The starting design is a 77-residue helical minibinder, modelled against a DinB-like domain-containing protein from Bacillales.

Target: MSTFGTILPVWNAIQQRFHDMVKGLQEDDLQLQLANDSATVGYMLRHNAEVEYMFAFWFFGLPMPEELKVLTSRGSAGSPAVFTNLNELIQLLDASNAHLIEGMSGLPEEKWHETMKCPIGPSTPLEAVGRLMYHTGIHSGQISFLRKYGVVSQKEWVQ

Starting binder: SEAEERLDRAYEETVEEVAESGISEEEKEEAREVMERLYEFAMESGEPRYLKIIAEQFELIEEDPLNYRGVAAFFFN

Co-folded model of the target and the binder:
């Protein structure tokens, strides 16, 4: 069985849980954060998609879409970008997932196990997919926490 | 190429801005390291869309040198 054939069901199992969680959000959930100047739920969703596109380029040779910008490199503090349209984020996450899978499907079997230089340090494409699974899991957990304990940055605290 | 020329200009201008900024010497050194790693990988790749993305990151750091932290977090973490 190919590396792609083996890893794809595992990737899809994680993605299904993540995308189901995202589809269950309300629009107002997107503004939740721990405190002013921290990442919002919407920011985390955008970030997940941008990282998938970046890994598709770094490890699978697919350039990012020409119109897509990297907006989640500013950090949450002072960022002018506000990610508050749930449908657009769902569409973006669907697109980034499909783009990454296209890259995985086109990678020759031997390349999956070759160490590549990349900005995150030496990694094989197989290890990189594992890192993305970890990354998606972290944000899924953070979003679950924010839905329970998060606040909206623009509202005054009741004191 | 046009993308490479844009990246070169953004890199040079941002190196100068970081050097002249009021951030600490440790922060200047960290920012320079981030910028060098991004520049080298982007130029090795030669991919026009990636070169454009990295030039935009340098413009962000030129705007506020402390943005090197968020840029590093995205690209190196």
């Amino acid at each position: 069985m190919s590396t792609f054939g083996t890893i794809l069901p595992v990737w899809n199992a994680i993605q299904q849980r993540f995308h189901d969680m995202v589809k269950g959000l309300q629009e107002d959930d997107l503004q939740l954060q721990l405190a002013n100047d921290s990442a919002t739920v919407g920011y985390m969703l955008r970030h997940n998609a941008e990282v998938e596109y970046m890994f598709a380029f770094w490890f699978f040779g697919l350039p990012m879409p020409e119109e897509l910008k990297v907006l989640t490199s500013r950090g949450s503090a002072g960022s002018p970008a506000v990610f508050t349209n749930l449908n657009e984020l769902i569409q973006l996450l669907d697109a980034s997932n499909a783009h990454l899978i296209e890259g995985m499907s086109g990678l020759p079997e031997e390349k999956w196990h070759e160490t590549m230089k990349c900005p995150i340090g030496p990694s094989t494409p197989l290890e990189a997919v594992g890192r993305l699974m970890y990354h998606t899991g972290i944000h899924s957990g953070q979003i679950s926490f924010l839905r329970k304990y998060g606040v909206v940055s623009q509202k005054e605290w009741v004191q | 190429s046009e993308a490479e020329e844009r990246l070169d200009r953004a890199y040079e201008e941002t190196v100068e801005e970081v050097a002249e900024s009021g951030i600490s010497e440790e922060e200047k050194e960290e920012a320079r390291e981030v910028m060098e790693r991004l520049y080298e990988f982007a130029m090795e790749s030669g991919e026009p869309r990636y070169l454009k993305i990295i030039a935009e990151q340098f413009e962000l750091i030129e705007e506020d040198p402390l943005n090197y932290r968020g840029v590093a977090a995205f690209f190196f973490n």

The binder's Phe41, Tyr50, Phe74 and Phe75 cover a hydrophobic patch around target Met54, Phe57 and Trp58. Its third helix follows the target loop from Met64 to Arg74, while its Arg37 and Phe76 meet another target loop at Pro119. All structures and changes in binding described here come from computation, and none has been checked by experiment.

Q: Suppose we introduce p.Leu60Asp in the binder's third helix. Is that an upgrade for binding?

A: No, the prediction is more of a wash. Packing against target Arg74 gives way to a salt bridge with it, and binder Phe41 loses contact with target Trp58. Arginine offers both a hydrocarbon stem and a charge, which may be why either partner serves. The start remains the running best.

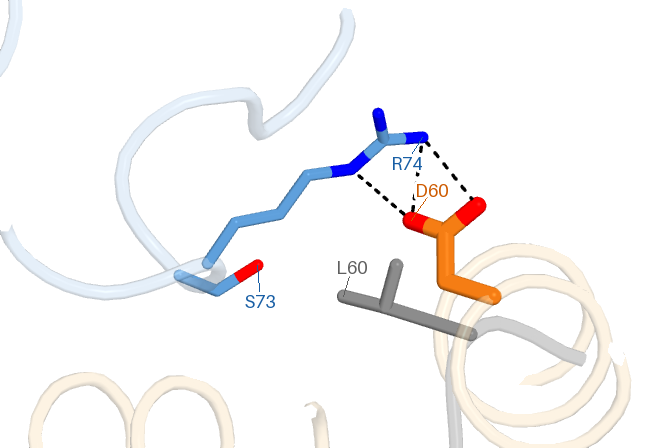
The p.Leu60Asp mutation, with the old side chain gray, the new one orange, and target Ser73 and Arg74 blue. Each close-up shows one of several predicted models, with close polar atoms joined by dashes; the discussion ignores those that don't recur across predictions.

Q: In the model, does p.Phe76Leu, in the fourth helix, tighten or loosen the complex?

A: It tightens the modelled complex and is carried forward. Leucine rests on target Pro119 as phenylalanine does, and binder Phe75 now reaches target Val70. The smaller side chain may let this helix settle more comfortably.

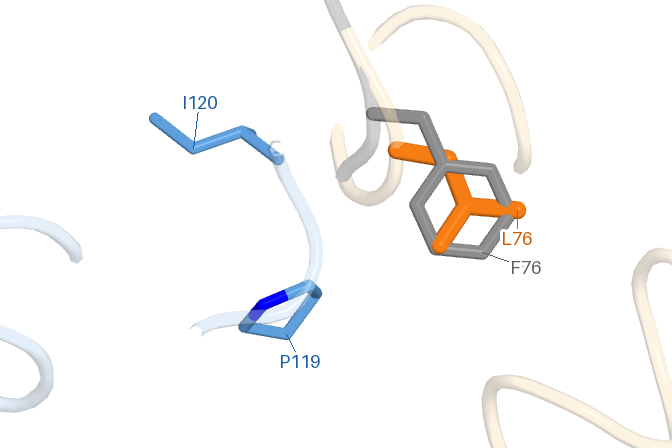
The p.Phe76Leu mutation beside target Pro119 and Ile120.

Q: Does p.Glu47Asp, in the loop before the third helix, weaken the interaction?

A: Yes, the predicted interaction weakens, so Glu47 stays for the next round. Both acids lie against target Phe57, and the contacts do not explain the difference.

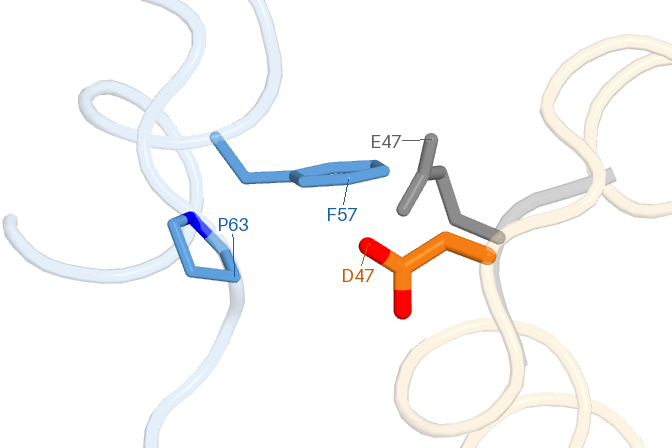
The p.Glu47Asp mutation beside target Phe57 and Pro63.

Q: How would you classify p.Phe41Tyr, in the second helix: affinity-enhancing, affinity-reducing or neutral?

A: Affinity-enhancing, by prediction, and it joins the running best. The ring stays on target Trp58 and Pro119 but leaves Cys118, while binder Glu47 picks up target Pro63. The added hydroxyl shows no hydrogen bond to the target, so the benefit may come from a shift in seating.

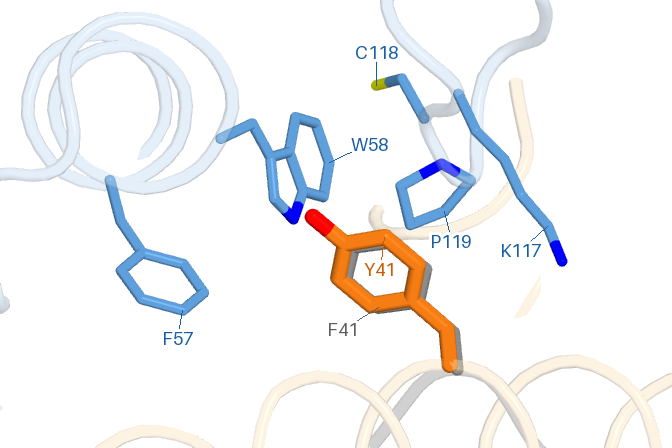
The p.Phe41Tyr mutation among target Trp58, Cys118 and Pro119.

Q: How does p.Gly70Ser, in the fourth helix, compare with the running best in affinity?

A: It is predicted to fall short and is dropped. Glycine only grazes target Ser73 and Arg74, whereas serine hydrogen-bonds to the backbone of the former and presses on the latter. Those new contacts may cost more in crowding than they return.

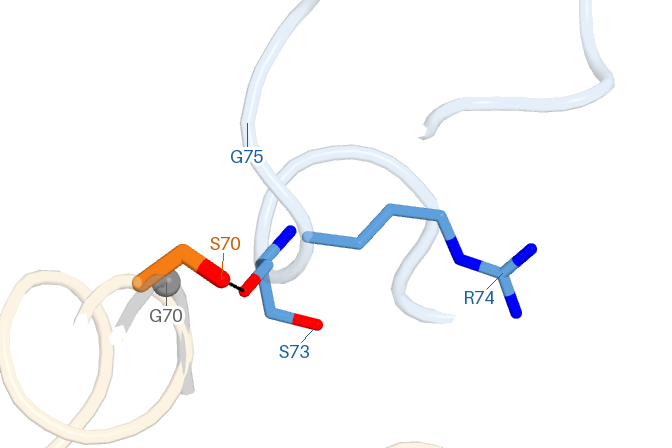
The p.Gly70Ser mutation beside target Ser73, Arg74 and Gly75.

Q: Suppose we combine p.Tyr41Leu with p.Arg49Gly, early in the third helix. Is that an upgrade?

A: No, it is a large predicted downgrade, and the pair is discarded. In the running best, Tyr41 lies on target Trp58 and Pro119, and Arg49 engages target Met64 and Glu66. The variant cannot be placed reliably on the target, and this round alone cannot divide the blame.

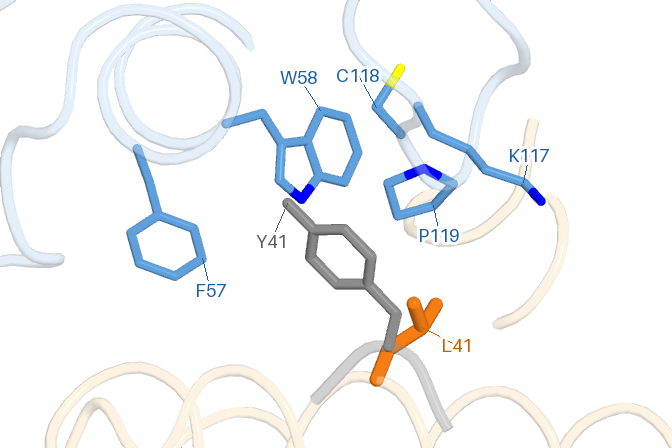
The p.Tyr41Leu mutation near target Trp58 and Pro119.

Q: Does p.Arg49Gly by itself tighten or loosen the modelled complex?

A: It loosens the modelled complex, leaving the running best unchanged. Glycine gives up arginine's hydrogen bond to the target Met64 backbone and its packing on Glu66. Binder Glu47 also leaves target Pro63, and binder Lys52 approaches the like charge of target Lys69. The loss is milder than the pair's, suggesting that Leu41 adds harm in that combination.

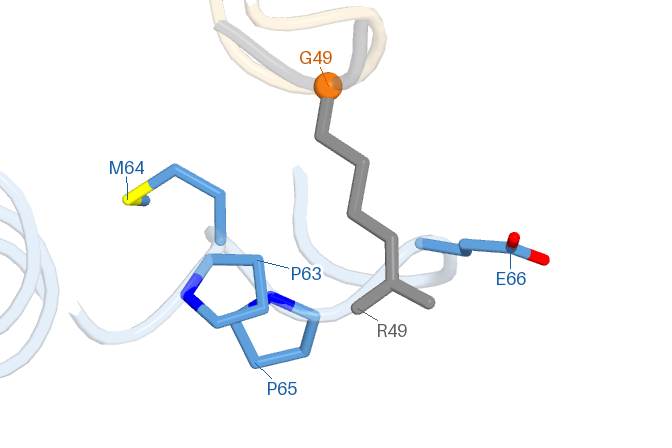
The p.Arg49Gly mutation along target Pro63 to Glu66.

Q: Does p.Val71Gln, in the fourth helix, weaken the interaction?

A: Yes, it weakens the computed interaction, and valine stays. Glutamine keeps the backbone-to-backbone hydrogen bond with target Ser73 and adds a side-chain bond to that backbone. Binder Arg49 gains packing on target Met64 and binder Asn67 bonds to the target Gly75 backbone, though binder Glu47 leaves target Pro63. Extra contacts evidently do not guarantee improvement.

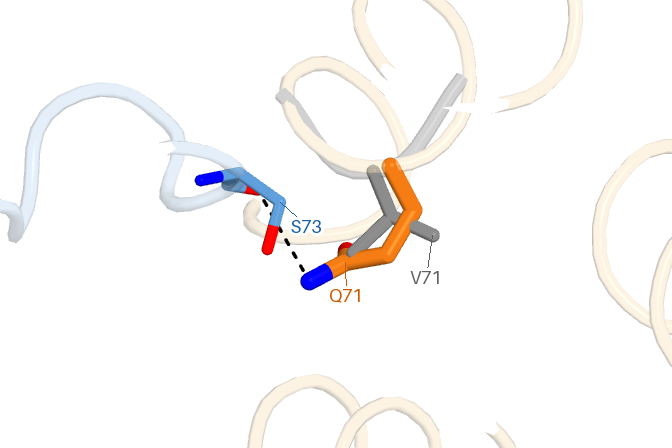
The p.Val71Gln mutation beside target Ser73.

Q: Is p.Gly70Ala affinity-enhancing, affinity-reducing or neutral?

A: Strongly affinity-reducing in the prediction, so glycine stays. The new methyl group leans on target Arg74, while binder Glu56 loses its salt bridge to target Lys69 and binder Glu47 loses target Pro63. Together with the serine result, this suggests that even a small side chain here disturbs the fit along the target loop.

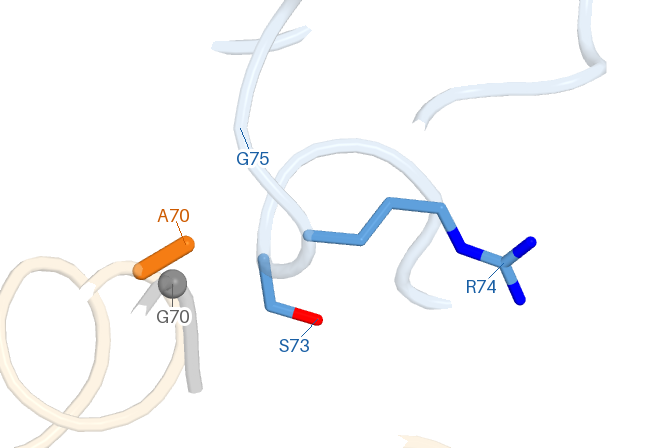
The p.Gly70Ala mutation beside target Ser73, Arg74 and Gly75.

Q: How does p.Val71Thr measure up to the running best?

A: Its predicted affinity falls far short, and it is set aside. The backbone hydrogen bond with target Ser73 survives, so the contacts offer no explanation. Threonine resembles valine in shape but, like glutamine, is polar, hinting that valine's hydrophobic character matters.

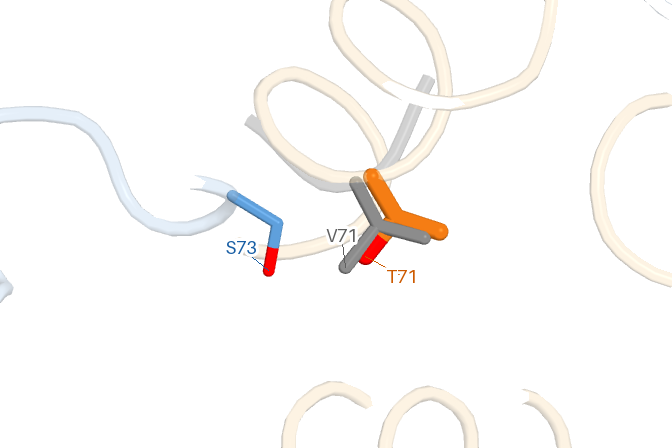
The p.Val71Thr mutation beside target Ser73.

Q: Suppose we swap in p.Phe74Ile, in the fourth helix. Is binding upgraded?

A: No, the model gives a large downgrade, and phenylalanine stays. Isoleucine still touches target His47, Glu50, Met54, Val70 and Ser73, and adds Thr72. Binder Arg49, Gln57 and Val71 gain contacts too, but binder Tyr50 comes off target Met54. A branched side chain probably fills this pocket less well than a flat ring.

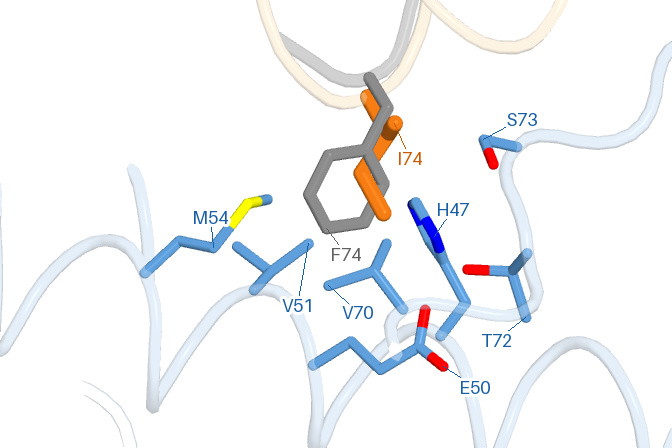
The p.Phe74Ile mutation among target His47, Glu50, Met54, Val70, Thr72 and Ser73.

Q: In the model, does p.Tyr50Met, in the third helix, tighten or loosen the complex?

A: It loosens the modelled complex greatly and is rejected. Tyrosine lies against target Met54 and Phe57 and hydrogen-bonds to Trp58. With methionine, no dependable binding arrangement emerges, plausibly because both ring and hydroxyl are gone.

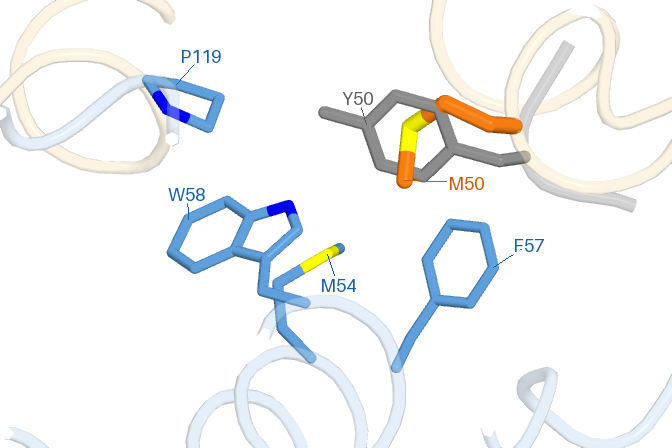
The p.Tyr50Met mutation near target Met54, Phe57 and Trp58.

Q: Does p.Tyr50Phe together with p.Val71Met weaken the interaction?

A: Yes, severely, according to the prediction, and neither is kept. The binder's placement is too uncertain to read contacts from. Phenylalanine lacks the hydroxyl that bonds to target Trp58, but replacing Val71 beside target Ser73 is costly in other rounds, so either mutation or both could be responsible.

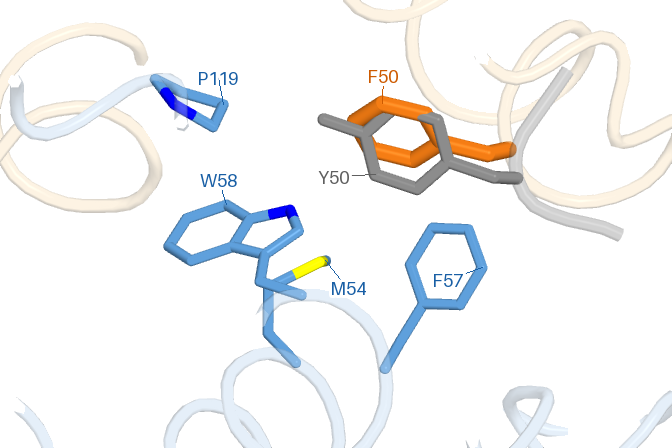
The p.Tyr50Phe mutation near target Met54, Phe57 and Trp58.

Q: How would you classify p.Glu47Asp combined with p.Arg49Gly: enhancing, reducing or neutral?

A: Affinity-enhancing in the model, and both enter the running best. Asp47 stays on target Phe57, leaves Pro63, and takes over the hydrogen bond to the target Met64 backbone from Arg49. Gly49 merely brushes target Met64 and Glu66. Binder Tyr50 gains packing on target Met64, binder Lys52 bonds to the target Glu66 backbone, and binder Glu63 regains its starting salt bridge with target Arg74.

Each mutation loses when tried singly, although that test of Asp47 predates Tyr41. Perhaps removing arginine frees the target backbone for aspartate to approach.

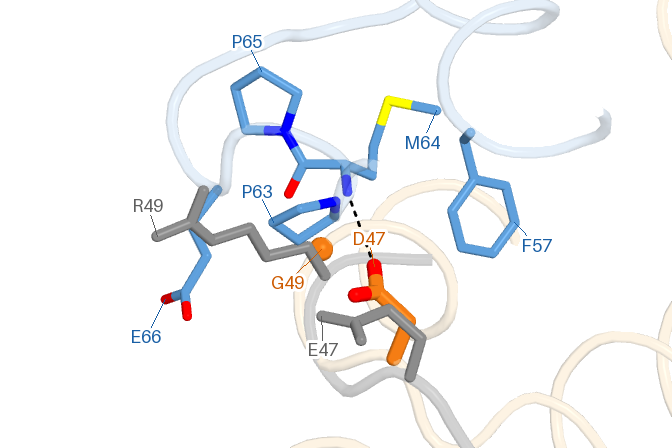
The p.Glu47Asp and p.Arg49Gly mutations beside target Phe57, Pro63, Met64 and Glu66.

Q: How does p.Phe74Leu compare with the running best in affinity?

A: It falls short in the prediction and is not kept. Phenylalanine here touches target His47, Glu50, Val51, Met54, Val70 and Ser73, of which leucine retains only Met54 and Ser73. As with isoleucine, binder Tyr50 loses target Met54, so the ring may also support neighbouring packing.

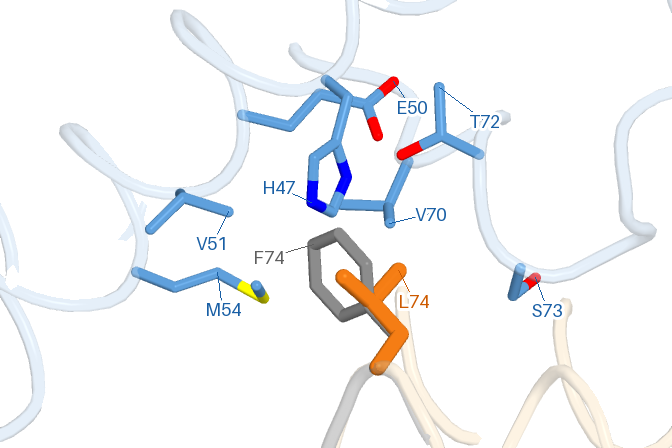
The p.Phe74Leu mutation among target His47, Glu50, Val51, Met54, Val70 and Ser73.

Q: Suppose we pair p.Ser45Ile, in the second helix, with p.Phe75Tyr, in the fourth. Is that an upgrade?

A: No, it is a large computed downgrade, and the running best stands. Ser45 only skims target Phe57, while Phe75 sits on target Met54 and Val70. The variant has no trustworthy docked position. Added bulk at 45 or a buried hydroxyl at 75 could be the cause, but neither is tested alone.

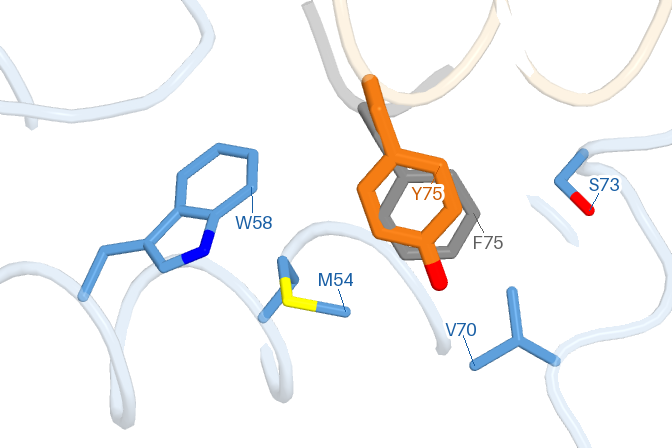
The p.Phe75Tyr mutation near target Met54, Trp58, Val70 and Ser73.

The best design overall carries p.Phe41Tyr, p.Glu47Asp, p.Arg49Gly and p.Phe76Leu. It is predicted to bind far better than the start, with a confidently modelled interface.

Final binder: SEAEERLDRAYEETVEEVAESGISEEEKEEAREVMERLYEYAMESGDPGYLKIIAEQFELIEEDPLNYRGVAAFFLN

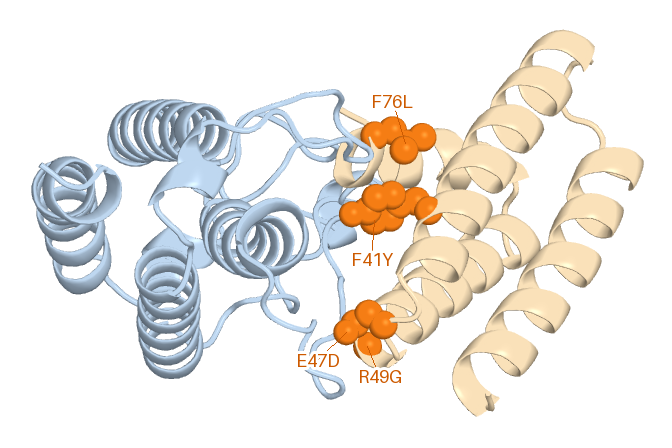
The whole final complex, with the target pale blue, the binder pale orange, and side chains that differ from the start as orange spheres.

What does this target want from a binder? The predictions favor aromatic side chains around its Met54 and Trp58: tyrosine at binder positions 41 and 50, and phenylalanine at 74, with Phe75 retained alongside. Leucine at 76 suits target Pro119, and Asp47, which bonds to the target Met64 backbone, is favored in partnership with Gly49.

Beside target Ser73, the predictions favor glycine at binder position 70 and valine at 71. The binder's acidic Glu56 and Glu63 pair with target Lys69 and Arg74, while position 60 accepts leucine or aspartate. The changes to avoid are side chains at 70, polar residues at 71, and non-aromatic replacements at 50, 74 and probably 41.